Side-chain replacements in a minibinder against a Nocardia HIT family protein

The starting design was a 74-residue minibinder, modelled with its second strand lying along a strand of the target, a HIT family protein from Nocardia.

Target sequence: MTVPESTCPLCAIVAGHVPSHPIYEDKHTLAVLDRQPAVAGHVLLMLKAHANYLDDLPPEMGRDLLAVTQRLQRAILASDLPGADVKMFLSDGEPDYKHAPHVHVHIFPRDGADEIEPDHVVSDDELAATAARIRQGVRATDPVAPSAPASDGHRSIFWRDMRLEEEYR

Starting design: MEIKDNSILLIRIRDGKKRSTAMIKVTPSFRELFINFGGKSYTINLYKIKSAEELKEEIRKKLGDVEVEIEDIS

Computed backbone of the complex, before any changes:
Amino acid sequence: MTVPESTCPLCAIVAGHVPSHPIYEDKHTLAVLDRQPAVAGHVLLMLKAHANYLDDLPPEMGRDLLAVTQRLQRAILASDLPGADVKMFLSDGEPDYKHAPHVHVHIFPRDGADEIEPDHVVSDDELAATAARIRQGVRATDPVAPSAPASDGHRSIFWRDMRLEEEYR
Amino acid sequence: MEIKDNSILLIRIRDGKKRSTAMIKVTPSFRELFINFGGKSYTINLYKIKSAEELKEEIRKKLGDVEVEIEDIS
Repeated sequence: MTVPESTCPLCAIVAGHVPSHPIYEDKHTLAVLDRQPAVAGHVLLMLKAHANYLDDLPPEMGRDLLAVTQRLQRAILASDLPGADVKMFLSDGEPDYKHAPHVHVHIFPRDGADEIEPDHVVSDDELAATAARIRQGVRATDPVAPSAPASDGHRSIFWRDMRLEEEYR
Repeated sequence: MEIKDNSILLIRIRDGKKRSTAMIKVTPSFRELFINFGGKSYTINLYKIKSAEELKEEIRKKLGDVEVEIEDIS
């Protein structure tokens, strides 16, 4: 089952149609805090382009998504949020119960982080404070220059643009 | 294939036209694989699983007779 871009809540976040608490953005990806997190510092890293399945992407885009994931893991660890280990996972296919089937990675601290009740919506003030702590962690990690490419993976590509095939060949 | 600490696994599951992919970095303290398939969510405990073959067997126990491919993309 697929969800059209026009009804996808993650696309709405990317487009700026709903409020969010961003912690990282580059040309192809956006990372925001989950408003109903499992723990403080639960990050959603999403592609700006709408795709329902990871396997429908050029392989290089999946590798780029993983590289940003790993940087954000280091940033959260550097941020002094509770939690000794920063986890990541992705699972596409059927709709994510809390999120649309729009390819995204969950990134969150564990081991020593307190679980937040399911369905609890964290206040904007608390999310802003958590986002500021993680952004400090991002600044404390050296950025890998966008020019660290496999098959030129630093290139800026919009998913829906015909140029995608040319730039990820 | 042996599943090692810090392996990054890509798991593909198919049953006819139904499909899904999961990705996880396996660490000593994070060994819960989350799978969405066929309108249901599943959690696979990896603590006692040492190989891709054992993981495929565990997935089939929970999901039924599905096709499973596992790739180490570390």

Binder Thr21 and Met23 paired backbone to backbone with target Asp92 and Leu90. At one end, binder Arg12 and Arg19 formed salt bridges with target Asp55 and Asp56; at the other, binder Phe30 rested against target Lys87, Phe89 and Phe108. All structures and outcomes here were computed, not measured. Each variant was made from, and compared with, the best design so far, called the baseline.

Phenylalanine in place of Arg19, with valine in place of Ala22, was predicted to reduce binding sharply. Arg19 had touched target Tyr53 and paired with Asp56, while Ala22 lay against target Ser91. Losing the charge or crowding the strand could have been responsible, but the variant could not be placed reliably.

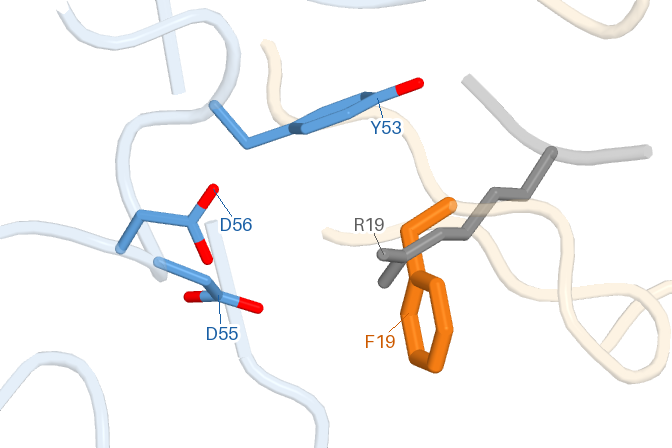
Phenylalanine in place of Arg19 near target Tyr53, Asp55 and Asp56, with the old side chain gray, the new one orange and target residues blue. Only one of the repeated predictions is pictured each time, with dashes for its possible hydrogen bonds; a bond that most other predictions lack is treated as absent in the text.

Aspartate in place of Phe30 gave a firmer modelled hold. The loop gave up aromatic packing on target Phe89 and Phe108 but gained salt bridges to Lys87 and Arg110, suggesting that this basic patch preferred an acid. Binder Glu32 also gained a backbone hydrogen bond to target Lys87. This variant became the baseline.

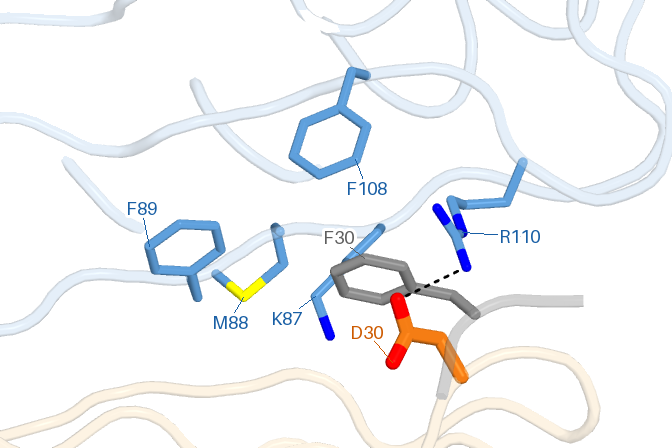
Aspartate in place of Phe30 near target Lys87, Phe89, Phe108 and Arg110.

According to the model, glutamate in place of both Arg14 and Asp30 likely diminished binding. Position 14 had no steady contact either way. Glu30 kept both salt bridges but stopped packing against target Arg110, and binder Glu32 lost its backbone bond. The longer acid may have fitted less well, although the charge reversal at 14 could also have mattered.

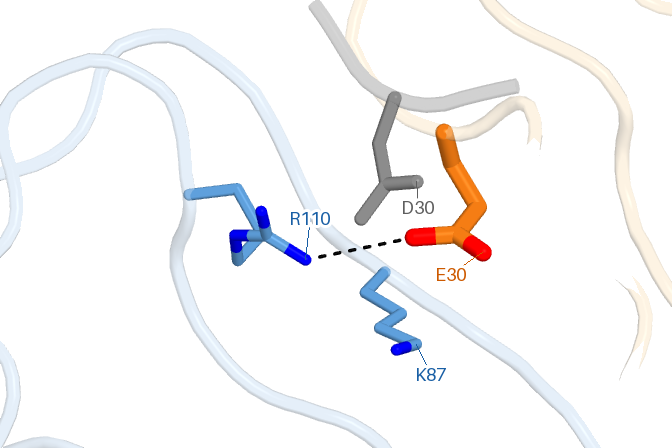
Glutamate in place of Asp30 near target Lys87 and Arg110.

Lysine in place of Arg14, with phenylalanine in place of Met23, made a poorer predicted binder. Position 14 again made no lasting contact. Phe23 kept the backbone pairing but exchanged target Met88 for Leu66, and binder Ile73 lost Leu66. Flexible methionine may have suited this hydrophobic patch better than a rigid ring.

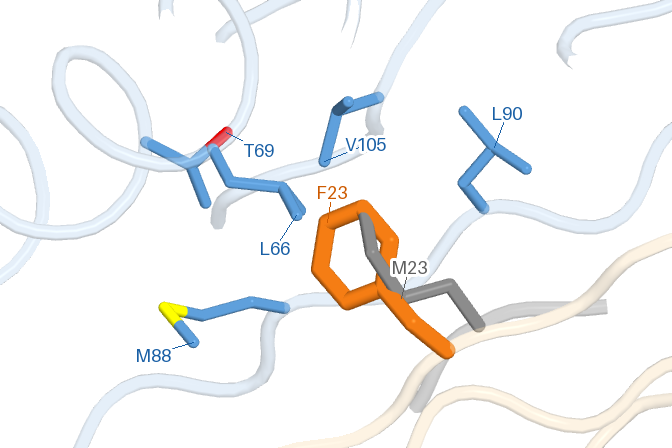
Phenylalanine in place of Met23 near target Leu66, Met88, Leu90 and Val105.

With histidine in place of Thr27, computed binding worsened. Histidine kept the hydrogen bond to target Asp85 and added contact with Lys87, while binder Ile8 lost target Gln70. These small changes did not clearly explain the result.

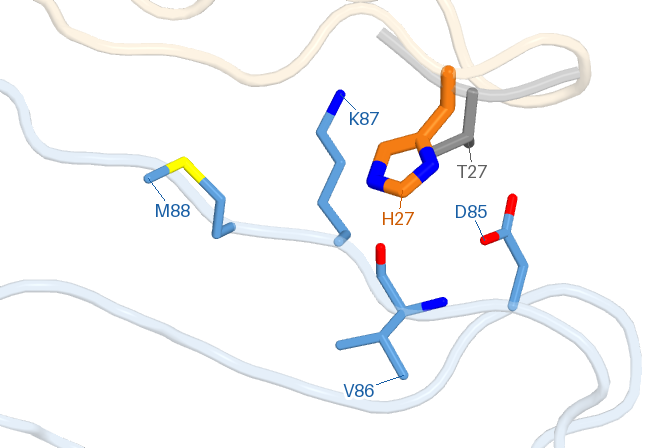
Histidine in place of Thr27 near target Asp85 and Lys87.

Leucine in place of both Lys25 and Asn36 was predicted to be unfavorable. Leu36 packed on target Phe89 and Ser91, but the hydrogen bonds to Ser91 were gone. The binder shifted, Leu25 met target Leu66, and backbone pairing with target Met88 and Asp92 broke. Nonpolar contact apparently did not make up for the lost bonds.

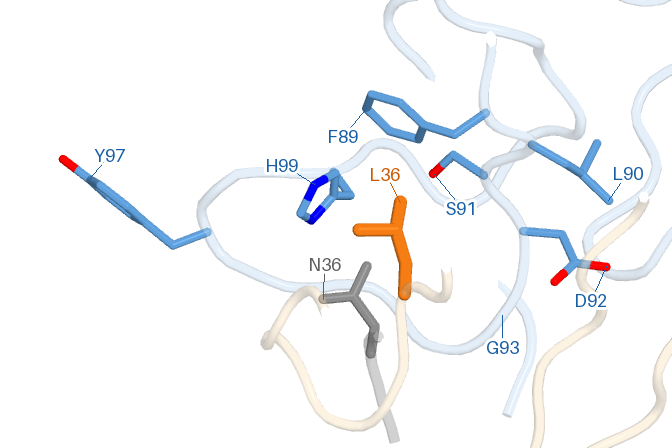
Leucine in place of Asn36 near target Phe89, Ser91 and Asp92.

Glycine in place of Ile73 did essentially nothing to predicted binding. It removed a contact with target Leu66, so packing from the binder's tail seemed dispensable. The baseline was kept.

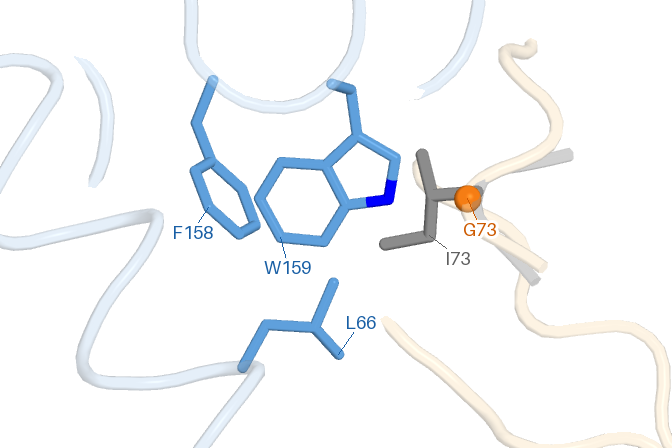
Glycine in place of Ile73 near target Leu66, Phe158 and Trp159.

Arginine in place of Ser20, with alanine in place of Ser41, loosened the modelled hold. Position 41 stayed out of contact. Where serine had only grazed target Asp92 and Gly93, arginine bonded to the Asp92 backbone and packed on Gly93. However, the binder moved and its Asn36 lost a bond to target Ser91, perhaps the price of accommodating the longer side chain.

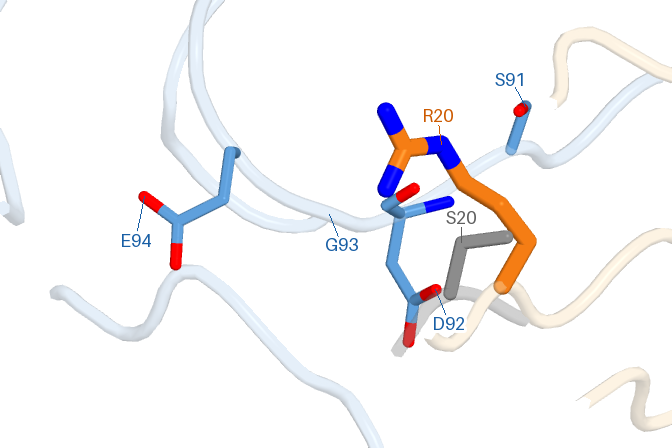
Arginine in place of Ser20 near target Ser91, Asp92 and Gly93.

The model suggested that leucine in place of both Lys18 and Asp30 weakened binding. Position 18 only brushed target Glu94 in either form. Leu30 lay against target Asp85, Lys87 and Arg110 but could form no salt bridges. Binder Glu32 traded its backbone bond for a salt bridge to Lys87, evidently without making up the difference.

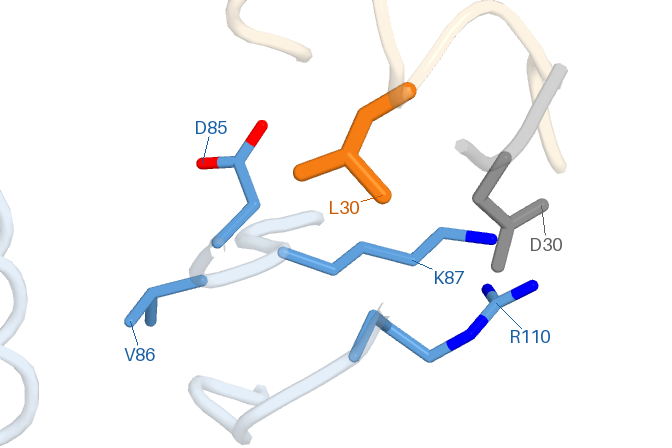
Leucine in place of Asp30 near target Asp85, Lys87 and Arg110.

Alanine in place of Ile8, with valine in place of Thr27, was predicted to be on par with the baseline and was not kept. Ala8 still reached target Leu66 but not Gln70. Val27, similar in shape to threonine, packed on target Asp85 and Lys87 without the hydrogen bond to Asp85. Neither lost contact appeared essential.

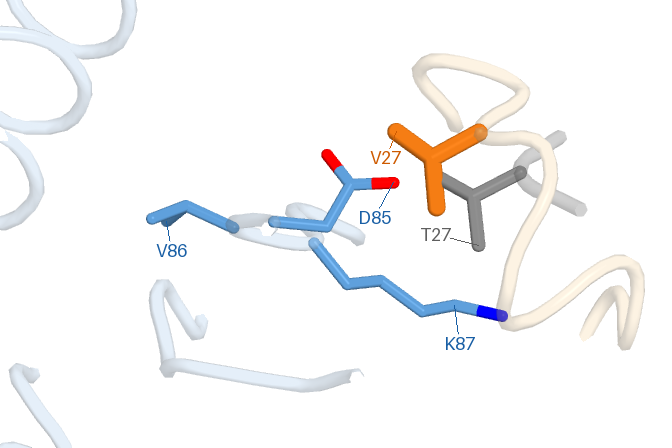
Valine in place of Thr27 near target Asp85 and Lys87.

With alanine in place of Arg19 and glutamate in place of Ser20, computed binding declined. Ala19 lost the salt bridge to target Asp56 and scarcely reached Tyr53, while Glu20 packed on target Tyr53 and Gly93 in a shifted pose. Removing a positive charge and adding a negative one probably suited this acidic region poorly.

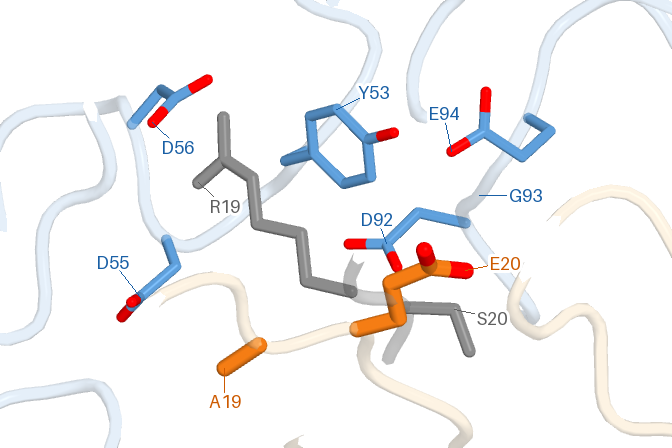
Alanine in place of Arg19 and glutamate in place of Ser20 near target Tyr53, Asp55, Asp56 and Gly93.

Tryptophan in place of both Gly16 and Met23 was strongly unfavorable in the prediction. Trp16 found no steady partner. Trp23 kept the backbone pairing and reached target Leu54, Leu65 and Leu66, but left Val105. The binder shifted, and its Arg12 lost the salt bridge to target Asp55, although other arginines took it up. The large ring may have displaced the binder, or losing glycine may have strained its loop.

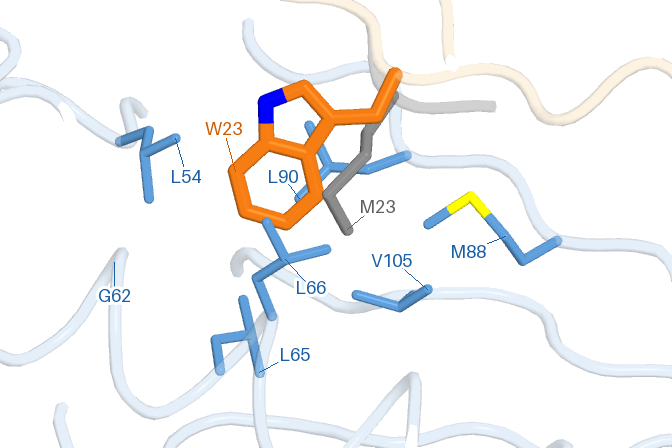
Tryptophan in place of Met23 near target Leu54, Leu65, Leu66, Met88 and Leu90.

Tyrosine in place of Ser20, with valine in place of Lys25, was predicted to reduce binding. Tyr20 packed on target Phe89 and bonded to the Leu90 backbone, while Val25 left target Met88 for Leu66. The binder moved, losing its backbone pairing with target Met88, Leu90 and Asp92, which likely outweighed the new contacts.

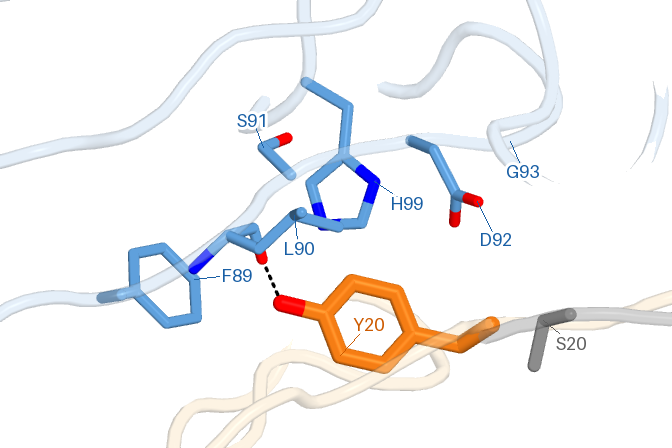
Tyrosine in place of Ser20 near target Phe89, Leu90 and Asp92.

Arginine in place of Pro28 left the modelled hold neither firmer nor looser. Neither residue engaged the target steadily, despite the nearby target Asp85, and the baseline stood.

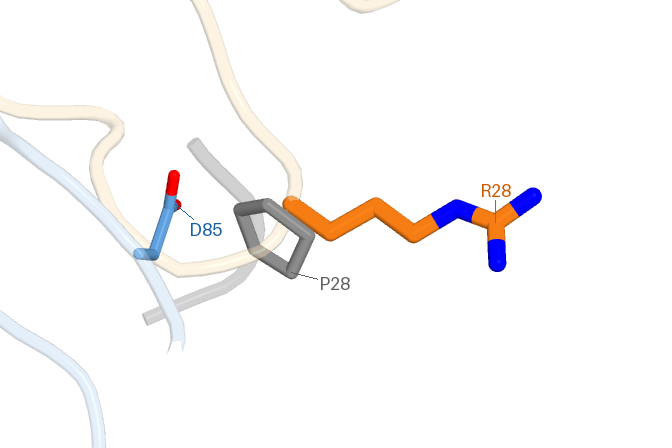
Arginine in place of Pro28 near target Asp85.

By the model's estimate, leucine in place of Lys25, with proline in place of Phe34, enhanced binding, and both were carried forward. Unlike in its earlier combination with Leu36, Leu25 kept the backbone pairing and packing with target Met88, a plausible partner for a nonpolar side chain. Pro34 still packed on target Phe89 but lost the Lys87 contact and the backbone bond to Ser91. The contacts did not explain the gain, and neither replacement could be credited alone.

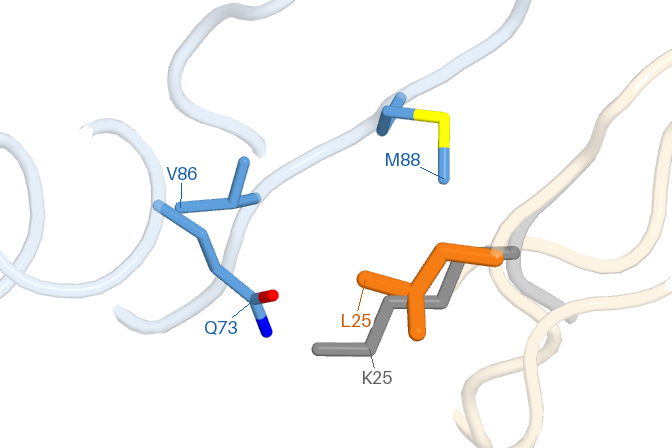
Leucine in place of Lys25 near target Gln73, Val86 and Met88.

Lysine in place of both Arg12 and Arg19 gave a predicted binder about equal to the baseline, which was retained. The lysines preserved the salt bridges to target Asp55 and Asp56, and binder Arg14 added another to Asp55. Positive charge seemed to matter more than which residue supplied it.

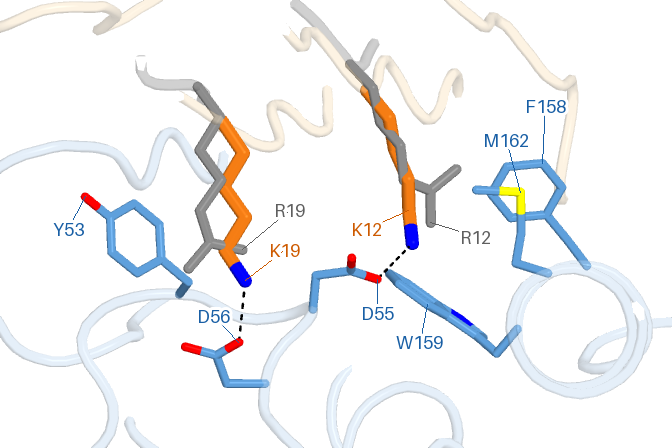
Lysine in place of Arg12 and Arg19 near target Tyr53, Asp55 and Asp56.

With tyrosine in place of Leu25 and aspartate in place of Asn36, computed binding improved, and both were adopted. Tyr25 kept the backbone pairing and packing with target Met88. Asp36 retained its backbone bond to target Ser91 and traded the side-chain bond for a salt bridge to Lys98. That charge pair was a plausible source of the gain, though tyrosine may have contributed.

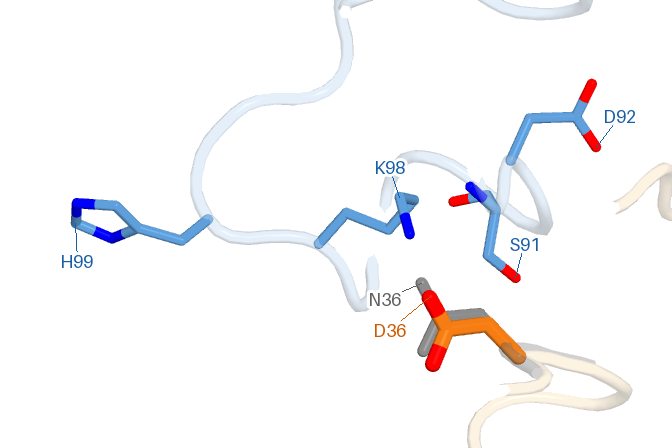
Aspartate in place of Asn36 near target Ser91 and Lys98.

Asparagine in place of Asp30, with alanine in place of Glu32, was predicted to be highly unfavorable, and no dependable binding pose emerged. Asp30 had paired with target Lys87 and Arg110, and the Glu32 backbone had bonded to Lys87. Removing two acids beside this basic patch was the likely cause, but their shares could not be separated.

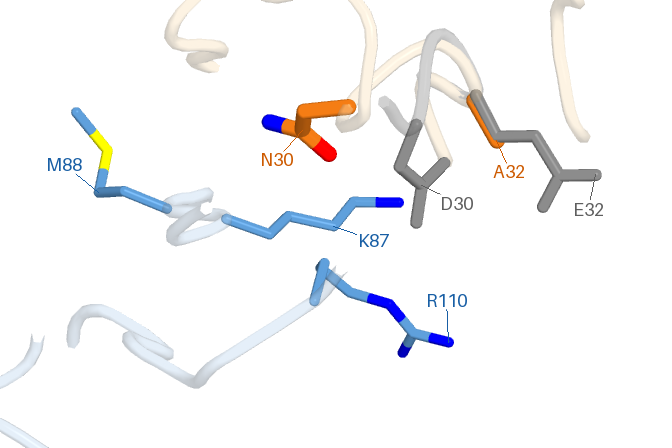
Asparagine in place of Asp30 and alanine in place of Glu32, laid onto the baseline pose, near target Lys87 and Arg110.

The best design overall carried tyrosine in place of Lys25, aspartate in place of Phe30, proline in place of Phe34 and aspartate in place of Asn36. It was predicted to bind far better than the starting design, with a confidently modelled interface.

Final design: MEIKDNSILLIRIRDGKKRSTAMIYVTPSDRELPIDFGGKSYTINLYKIKSAEELKEEIRKKLGDVEVEIEDIS

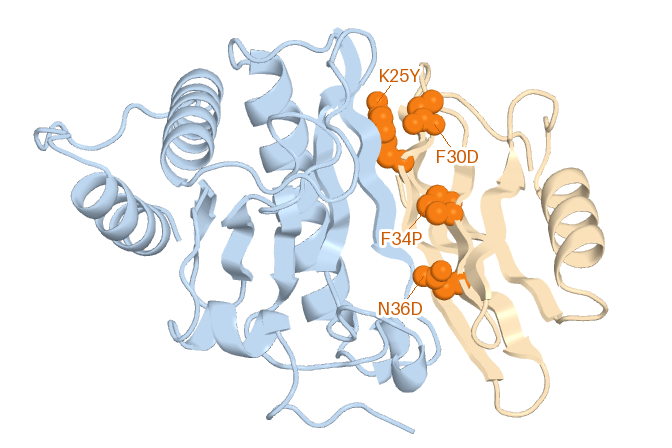
The final complex, with the target pale blue, the binder pale orange and side chains that differ from the start as orange spheres.

The predictions favored a binder whose positions 21, 23 and 25 paired backbone to backbone with target Asp92, Leu90 and Met88, flanked by complementary charges. Those were arginine or lysine at binder positions 12 and 19 for target Asp55 and Asp56, and aspartate at 30 for target Lys87 and Arg110, the only replacement to help on its own. Methionine at 23 suited the hydrophobic patch. Leucine or tyrosine at 25 against target Met88, proline at 34 against Phe89 and aspartate at 36 facing Lys98 were favored within pairs of replacements. Binder positions 8, 28 and 73 tolerated the changes tried. The predictions argued against histidine at 27 and, with less certainty because they came in pairs, against aromatic rings at 23, larger residues at 20, leucine at 36, and loss of charge at 19 or 30. Added contacts were not favored when they displaced the strand pairing.